Antibody mutations against an anti-anti-sigma factor

An aspartate on a helix, with a glutamate one turn before it and two leucines just after, is the landmark of this site on an anti-anti-sigma factor from Actinomycetes. The binder is an antibody Fv. All structures and binding effects described here are computed, not measured.

Target: MASVSEPPSTPFEVHRDRVDPHTVHLVGELDLATRDLLAAALSEAARPGHDLVVDCSQLDFIDASGISVLVHAAGMLGEGRLRLTSLRPGPAELIDLLDLPATVPNLCRDGSTR

Starting Fv: VH: QVQLQQSDAELVKPGASVKISCKASGYTFADHSIHWAKQKPEQGLEWIGYISLKYDSIKYNEKFKGKATLTADKSSSTAYMQLNSLTSEDSAVYFCKRNLSGHWGQGTTLTVSS VL: DIQMTQSPASLSVSVGETVTITCRASENVEIFLAWYQQKQGKSPQLLVYAASTLADGVPSRFSGSGSGTQYSLKINSLQSEDFGSYYCQHGYRLPFTFGGGTRLEIK

Modelled complex:
């Protein structure tokens, strides 16, 4: 009987929205090893003066190295906003721990007053 | 505006425990975290840990695990730090602060003396 | 743990001089670095967060800079109220360690 092994899951993927070119979807774990994938995707999706939506509904993990990519992308938007949507509790806690709404004014999350 | 009022200075004997309070006002206590730091004379600051009221999570610097216990009472907007098995090495000024990069309490001086 | 090394440990200067204090991290801490001022007998106060953003009410003679592992706090045209101790702290990962401090004294 052949052994069955599950192939390693992709640790991180970024998918552009099929309809809105300024929306990206994060899947998996965002850290130092995977963050360059996000940096490239956001550099292509960002347009100065336009909002950029980052869907985090399938984001399992993020650390400070991943957050710095989001901060850099927000800086590229000028008057536009970087919006984080559907954050899971773990990533949401890190963002609150780092006080990102006070640190990066145009980085927003749904339900946040800052 | 934002205020963190800490309890009064304490003079205690070795082996005792002490509970330092940090009463918050001027913001929504339950949406934020309280961090604690230690400052000994002629030494720098050490980060002890935090309690997140929004996510009901507690994290410690490993150096203080077992020494410090962090709690909070949302109804009174008060955070607490208990220090156990006190020795002269615990003599210091202890600060609470709102979030990682926020307002500080005035400090509580703890003197452990035989 | 990420080690934060401040230099100099102390500095004796006159009012009106320009001072630069440095903070070196043992690992990349990105923009997650804050600077605090502590006057004798008082609690620390936030000066700079996110490496270079001035906190509300902080005079513009203060500026923060740096990235990666090297960070600086610059005080232009030092005033008498600027004497005291200065600390950096990273917020990159637990534990959020402080630098050893820099004592700024009147010459």
């Amino acid at each position: 009987m052949a052994s069955v092994s599950e192939p390693p899951s992709t640790p991180f993927e970024v998918h552009r929205d099929r309809v809105d070119p300024h929306t990206v979807h994060l899947v998996g774990e965002l850290d130092l090893a995977t963050r360059d994938l996000l940096a490239a995707a956001l550099s292509e999706a960002a347009r100065p003066g336009h909002d950029l939506v980052v869907d985090c509904s399938q984001l399992d993990f993020i650390d400070a190295s991943g957050i710095s990519v989001l901060v850099h992308a927000a800086g590229m938007l000028g008057e536009g906003r970087l919006r984080l949507t559907s954050l899971r509790p773990g990533p949401a806690e890190l963002i609150d721990l780092l006080d990102l709404p006070a640190t990066v004014p145009n980085l927003c999350r749904d339900g946040s007053t800052r | 505006q934002v205020q963190l009022q800490q309890s009064d200075a304490e003079l205690v004997k070795p082996g005792a425990s002490v509970k330092i309070s940090c009463k918050a006002s001027g913001y929504t206590f339950a949406d934020h975290s309280i961090h604690w730091a230690k400052q000994k004379p002629e030494q720098g600051l050490e980060w002890i840990g935090y309690i997140s009221l929004k996510y009901d999570s507690i994290k410690y610097n490993e150096k203080f695990k077992g020494k410090a216990t962090l709690t909070a009472d949302k109804s009174s907007s008060t955070a607490y730090m208990q220090l156990n098995s006190l020795t002269s090495e615990d003599s210091a000024v202890y600060f609470c602060k709102r979030n990682l990069s926020g307002h500080w309490g005035q400090g509580t001086t703890l003197t452990v003396s035989s | 743990d990420i080690q934060m090394t401040q230099s100099p440990a102390s500095l004796s200067v006159s009012v009106g001089e320009t001072v630069t204090i440095t903070c070196r991290a043992s690992e990349n801490v990105e923009i997650f670095l804050a600077w605090y001022q502590q006057k004798q007998g008082k609690s620390p106060q936030l000066l700079v967060y996110a490496a270079s953003t001035l906190a509300d009410g902080v005079p513009s003679r203060f500026s923060g800079s740096g990235s990666g592992t090297q960070y600086s706090l610059k005080i232009n045209s030092l005033q008498s109220e600027d004497f005291g101790s200065y600390y950096c702290q990273h917020g990159y990962r637990l534990p959020f360690t402080f630098g050893g401090g820099t004592r700024l004294e009147i010459k």

The prefixes H: and L: mark the antibody's heavy and light chains, each numbered sequentially, and unprefixed residues belong to the target. At the start, CDR-H2 meets the landmark Asp96 and its neighbor Glu93, while the light chain covers Leu97, Leu98 and the helix spanning Ala64 to Val71. Each mutant is built on and compared with the reference, the best design up to that point.

Mutant 1. H:K54P with H:S57D, both in CDR-H2, ranks lower than the reference. H:Lys54 forms a salt bridge with Asp96, despite lying near the like charge of Arg109, and H:Ser57 hydrogen-bonds to Glu93. The mutant has no dependable pose. Removing a positive charge and adding a negative one plausibly suits this acidic patch poorly, though proline could also distort the loop.

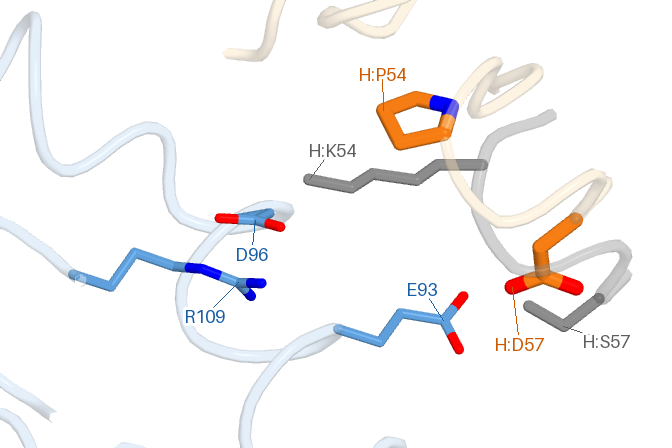
H:K54P and H:S57D are shown with Glu93, Asp96 and Arg109, with old side chains gray, new ones orange and target residues blue. Each close-up shows one of several predicted models, with close polar atoms joined by dashes; the description keeps to bonds found in a majority of the models.

Mutant 2. Combining H:S52G in CDR-H2 with L:Y92F in CDR-L3 underperforms in silico. In the reference, H:Ser52 only grazes Glu93, and L:Tyr92 rests against Ala64 and Ser65. The mutant cannot be placed with confidence. Neither lost hydroxyl has a modelled hydrogen bond to the target, so the contacts leave the drop unexplained.

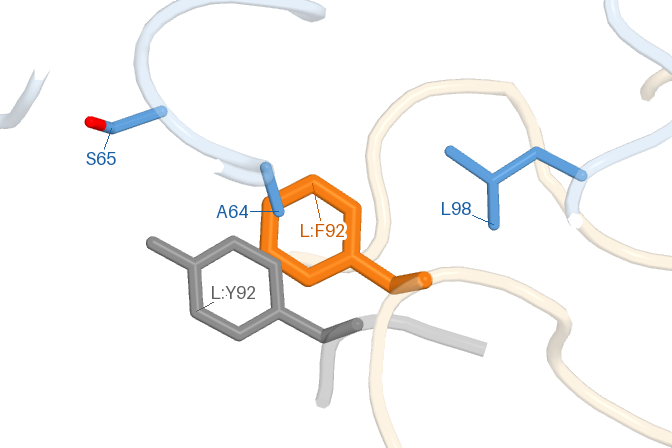
L:Y92F is shown with Ala64, Ser65 and Leu98.

Mutant 3. L:A50Q, in CDR-L2, ranks far higher and becomes the reference. Alanine hardly reaches Thr103, whereas glutamine packs against it. The longer side chain probably fills space left open at this edge of the interface. Elsewhere, L:Glu30 stops packing against Ser68.

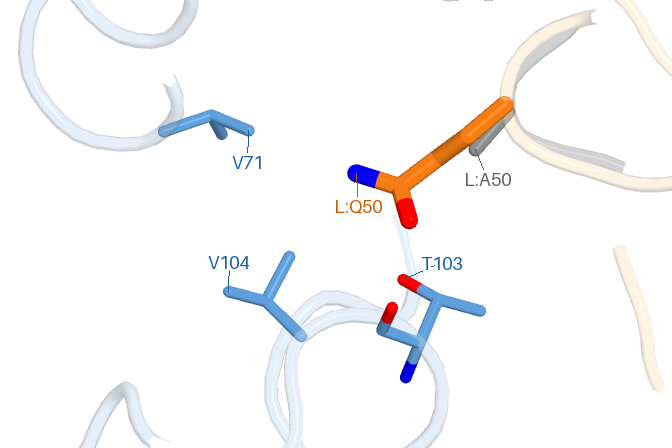
L:A50Q is shown with Val71, Thr103 and Val104.

Mutant 4. H:S57G together with L:I31L underperforms by a wide margin in silico, and no reliable pose emerges. Glycine lacks the hydroxyl that H:Ser57 offers Glu93. In CDR-L1, leucine branches differently from the isoleucine that lies against Val71 and may fit there less well. Either mutation could be responsible.

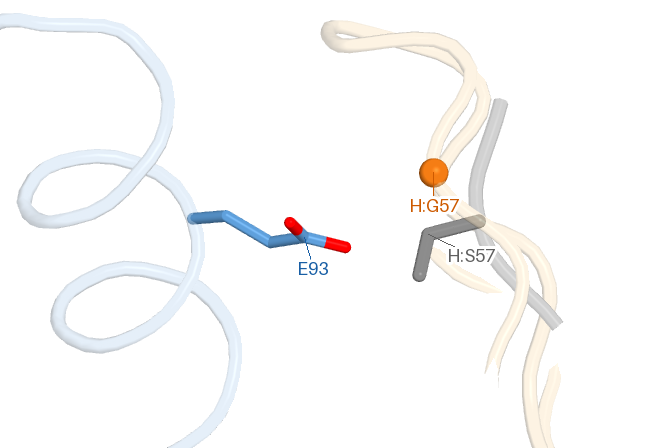
H:S57G is shown with Glu93.

Mutant 5. With H:Y55D in CDR-H2, the design ranks far lower. The reference tyrosine lies across Pro89, Ala92, Glu93 and Asp96, and hydrogen-bonds to the Ala92 backbone, Asp96 and Arg109. The mutant's placement is uncertain, but aspartate is probably too short to cover this surface, and it would bring a negative charge toward two others.

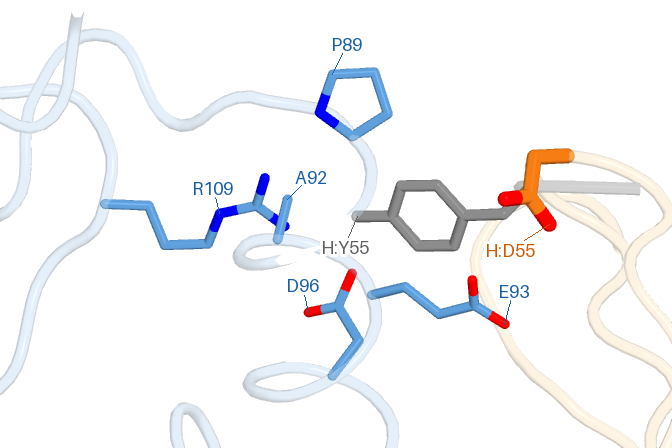
H:Y55D, laid onto the reference pose, is shown with Pro89, Ala92, Glu93, Asp96 and Arg109.

Mutant 6. The CDR-H2 pair H:Y50R and H:Y55T also ranks far below the reference. H:Arg50 keeps the tyrosine's contact with Leu97 but trades a hydrogen bond to Glu93 for a salt bridge with Asp96, while H:Lys54 loses its own bridge to that residue. H:Thr55 packs against and hydrogen-bonds to Asp96 alone. New contacts from H:Ser52 to Asp96, H:Asn99 to Asp99 and L:Glu30 to Ser65 do not compensate. Losing the broad ring at H:55 is a likely cause, although the arginine may contribute.

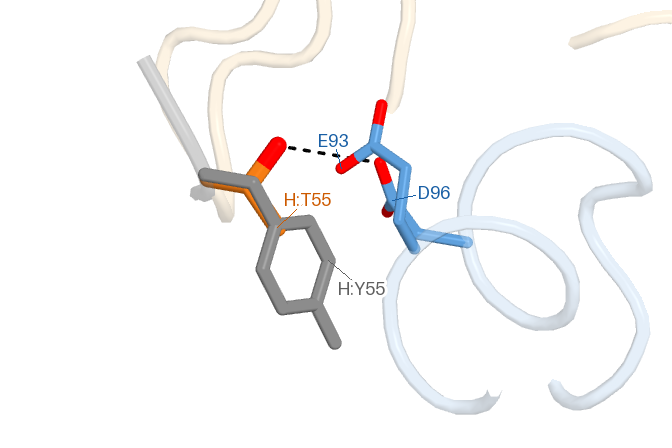
H:Y55T is shown with Glu93 and Asp96, with the old binder laid onto the new pose.

Mutant 7. H:S33A with H:L100I outperforms the reference in silico, and both mutations are carried forward. Position H:33, in CDR-H1, has no persistent target contact as either serine or alanine. In CDR-H3, H:Leu100 only brushes Leu97 and Leu98, whereas isoleucine settles against Leu98, and neighboring H:Asn99 gains packing on Asp99. The loop may sit better, but the gain cannot be assigned to either mutation.

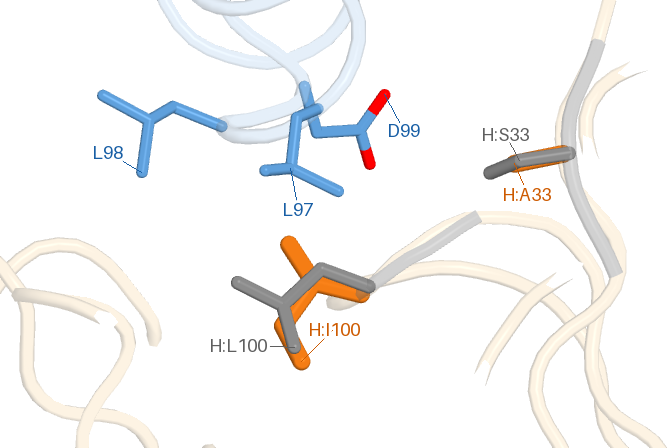
H:L100I and H:S33A are shown with Leu97, Leu98 and Asp99.

Mutant 8. L:E30N plus L:Y49D ranks much lower, with no trustworthy pose. In the reference, L:Glu30 of CDR-L1 forms a salt bridge with Arg35 and a hydrogen bond to Ser68, and the framework residue L:Tyr49 leans on Thr103. Asparagine cannot supply the charge, and aspartate offers little packing surface, so either loss could matter.

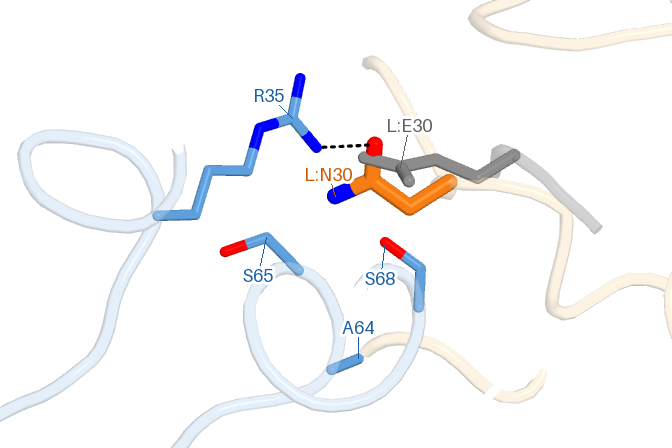
L:E30N is shown with Arg35, Ala64, Ser65 and Ser68.

Mutant 9. L:Q50L with L:F96W ranks higher, making this pair part of the new reference. L:Gln50, which by this stage hydrogen-bonds to Thr103, gives way to a leucine that packs against it. In CDR-L3, tryptophan keeps the phenylalanine's contact with Leu97 using a larger ring. Added nonpolar surface may explain the gain, though the two effects are not separated. Position L:50 appears to need reach more than a polar group.

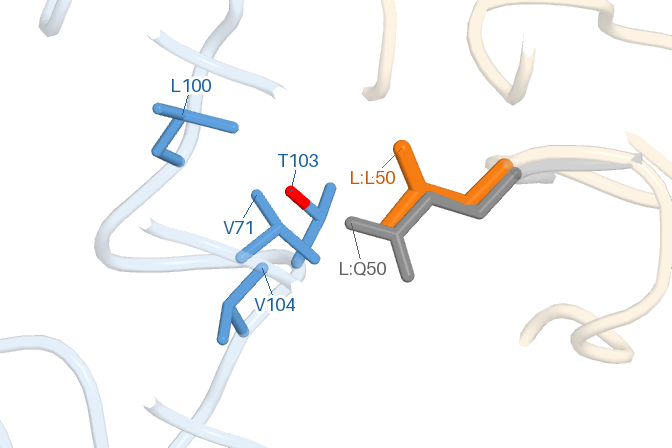
L:Q50L is shown with Val71, Leu100, Thr103 and Val104.

Mutant 10. H:Y50L ranks level with the reference and is not kept. Leucine preserves the packing against Leu97 and gives up the hydrogen bond to Glu93. That bond therefore seems dispensable, at least while a nonpolar side chain still covers Leu97.

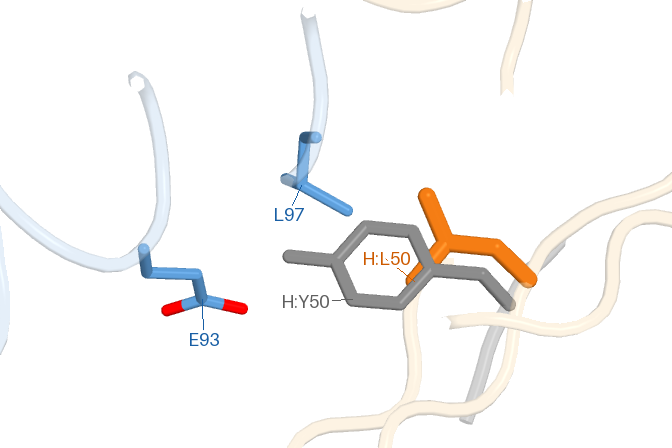
H:Y50L is shown with Glu93 and Leu97.

Mutant 11. Pairing H:I100K with L:F32I underperforms heavily in silico. H:Lys100 lies against Asp99 instead of Leu98, with no salt bridge, and H:Asn99 leaves Asp99 for Leu97 and a hydrogen bond to the Asp96 backbone. In CDR-L1, L:Phe32 spans Ala64, Ile67, Ser68 and Leu98, but isoleucine retains only Ala64 and Leu98. Both the reduced coverage and a charge near the leucines are plausible costs.

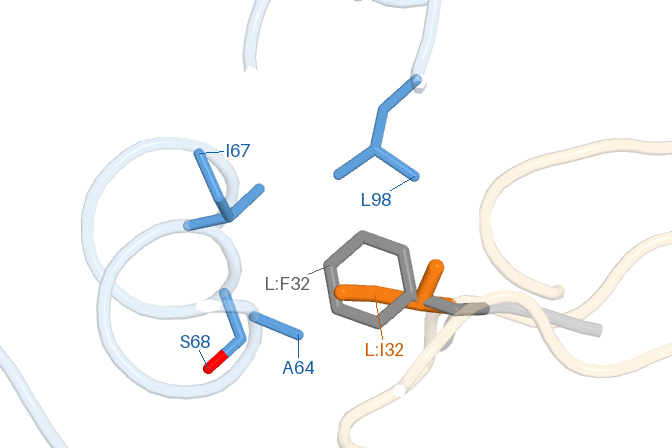
L:F32I is shown with Ala64, Ile67, Ser68 and Leu98.

Mutant 12. H:I100G leaves the ranking essentially unchanged, so the reference stands. Glycine gives up Leu98 and only skims Asp99. H:Ser101 loses a hydrogen bond to Asp99, and H:Asn99 shifts as it does in mutant 11. Neither that shift nor the lost Leu98 contact seems costly here, which points to L:F32I or the lysine itself as the cause of that mutant's drop.

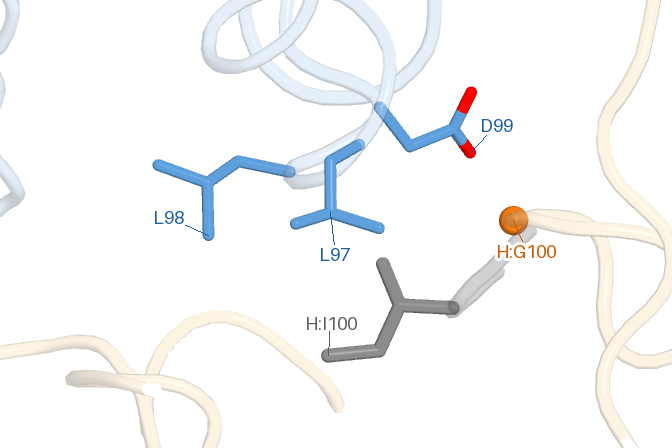
H:I100G is shown with Leu97, Leu98 and Asp99.

Mutant 13. H:Y55N falls far lower in the ranking. Asparagine still hydrogen-bonds to Asp96 and touches Glu93, but it loses the packing on Pro89, Ala92 and Asp96 and the bond to the Ala92 backbone. Since a neutral replacement also fares badly, the likely problem shared with aspartate and threonine is the loss of tyrosine's breadth and reach.

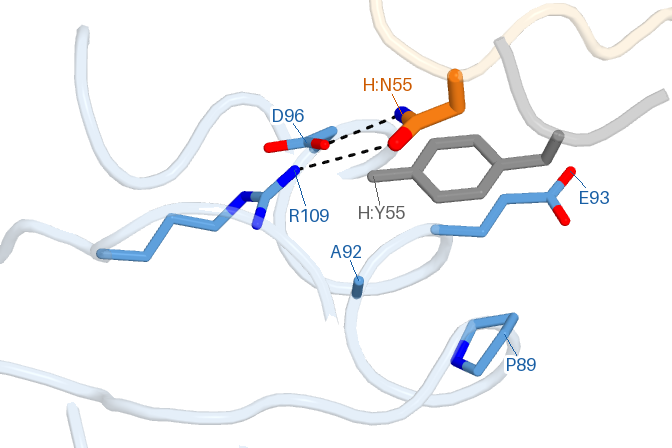
H:Y55N is shown with Pro89, Ala92, Glu93, Asp96 and Arg109.

Mutant 14. For L:Y49R, the result in silico is a tie, and tyrosine stays. Arginine packs against Thr103 as the ring does, presumably through its long aliphatic stem. An aromatic side chain seems unnecessary for this contact.

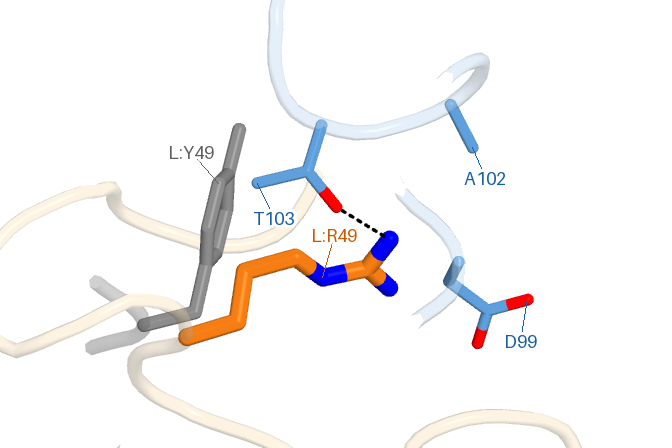
L:Y49R is shown with Asp99, Ala102 and Thr103.

Mutant 15. H:S57R ranks about even with the reference and is not adopted. The serine's hydrogen bond to Glu93 becomes a salt bridge with added packing. The cost of desolvating and ordering a flexible, charged side chain may cancel the benefit.

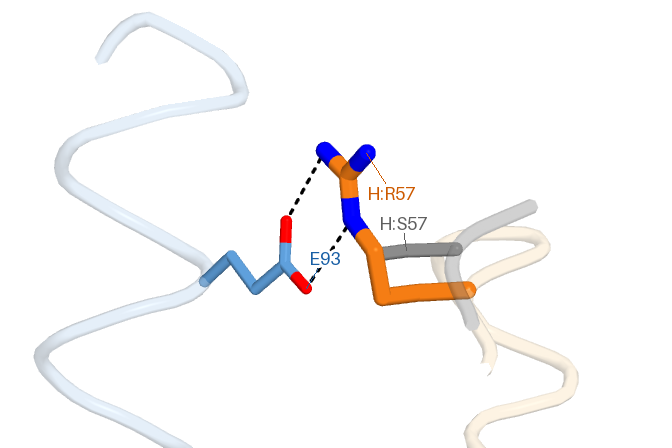
H:S57R is shown with Glu93.

The best design overall is mutant 9, which carries H:S33A, H:L100I, L:A50L and L:F96W relative to the start. It ranks far higher than the starting Fv, and its interface is predicted with confidence.

Final Fv: VH: QVQLQQSDAELVKPGASVKISCKASGYTFADHAIHWAKQKPEQGLEWIGYISLKYDSIKYNEKFKGKATLTADKSSSTAYMQLNSLTSEDSAVYFCKRNISGHWGQGTTLTVSS VL: DIQMTQSPASLSVSVGETVTITCRASENVEIFLAWYQQKQGKSPQLLVYLASTLADGVPSRFSGSGSGTQYSLKINSLQSEDFGSYYCQHGYRLPWTFGGGTRLEIK

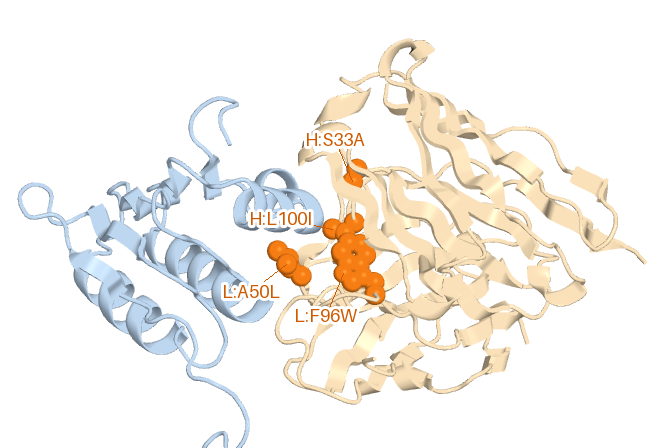
The final complex is shown with the target pale blue, the binder pale orange and the side chains that differ from the start as orange spheres.

The predictions favor, above all, a tyrosine at H:55 lying across Pro89 to Asp96, and a side chain at L:50 long enough to pack against Thr103, such as leucine or glutamine. They also favor keeping nonpolar cover over Leu97, Leu98, Ile67 and Val71, supplied by H:Tyr50, L:Trp96, L:Phe32 and L:Ile31, and the charge pairs of H:Lys54 with Asp96 and L:Glu30 with Arg35. Support for the light-chain residues and the lysine in that group comes only from paired mutations.

There is latitude at H:50 (tyrosine or leucine), H:57 (serine or arginine), H:100 (isoleucine or glycine) and L:49 (tyrosine or arginine). The clearest thing to avoid is a small polar residue at H:55. More tentatively, the predictions disfavor new acidic groups facing Glu93 and Asp96 and a smaller side chain at L:32, and they give no reason to expect that an extra salt bridge alone will improve affinity.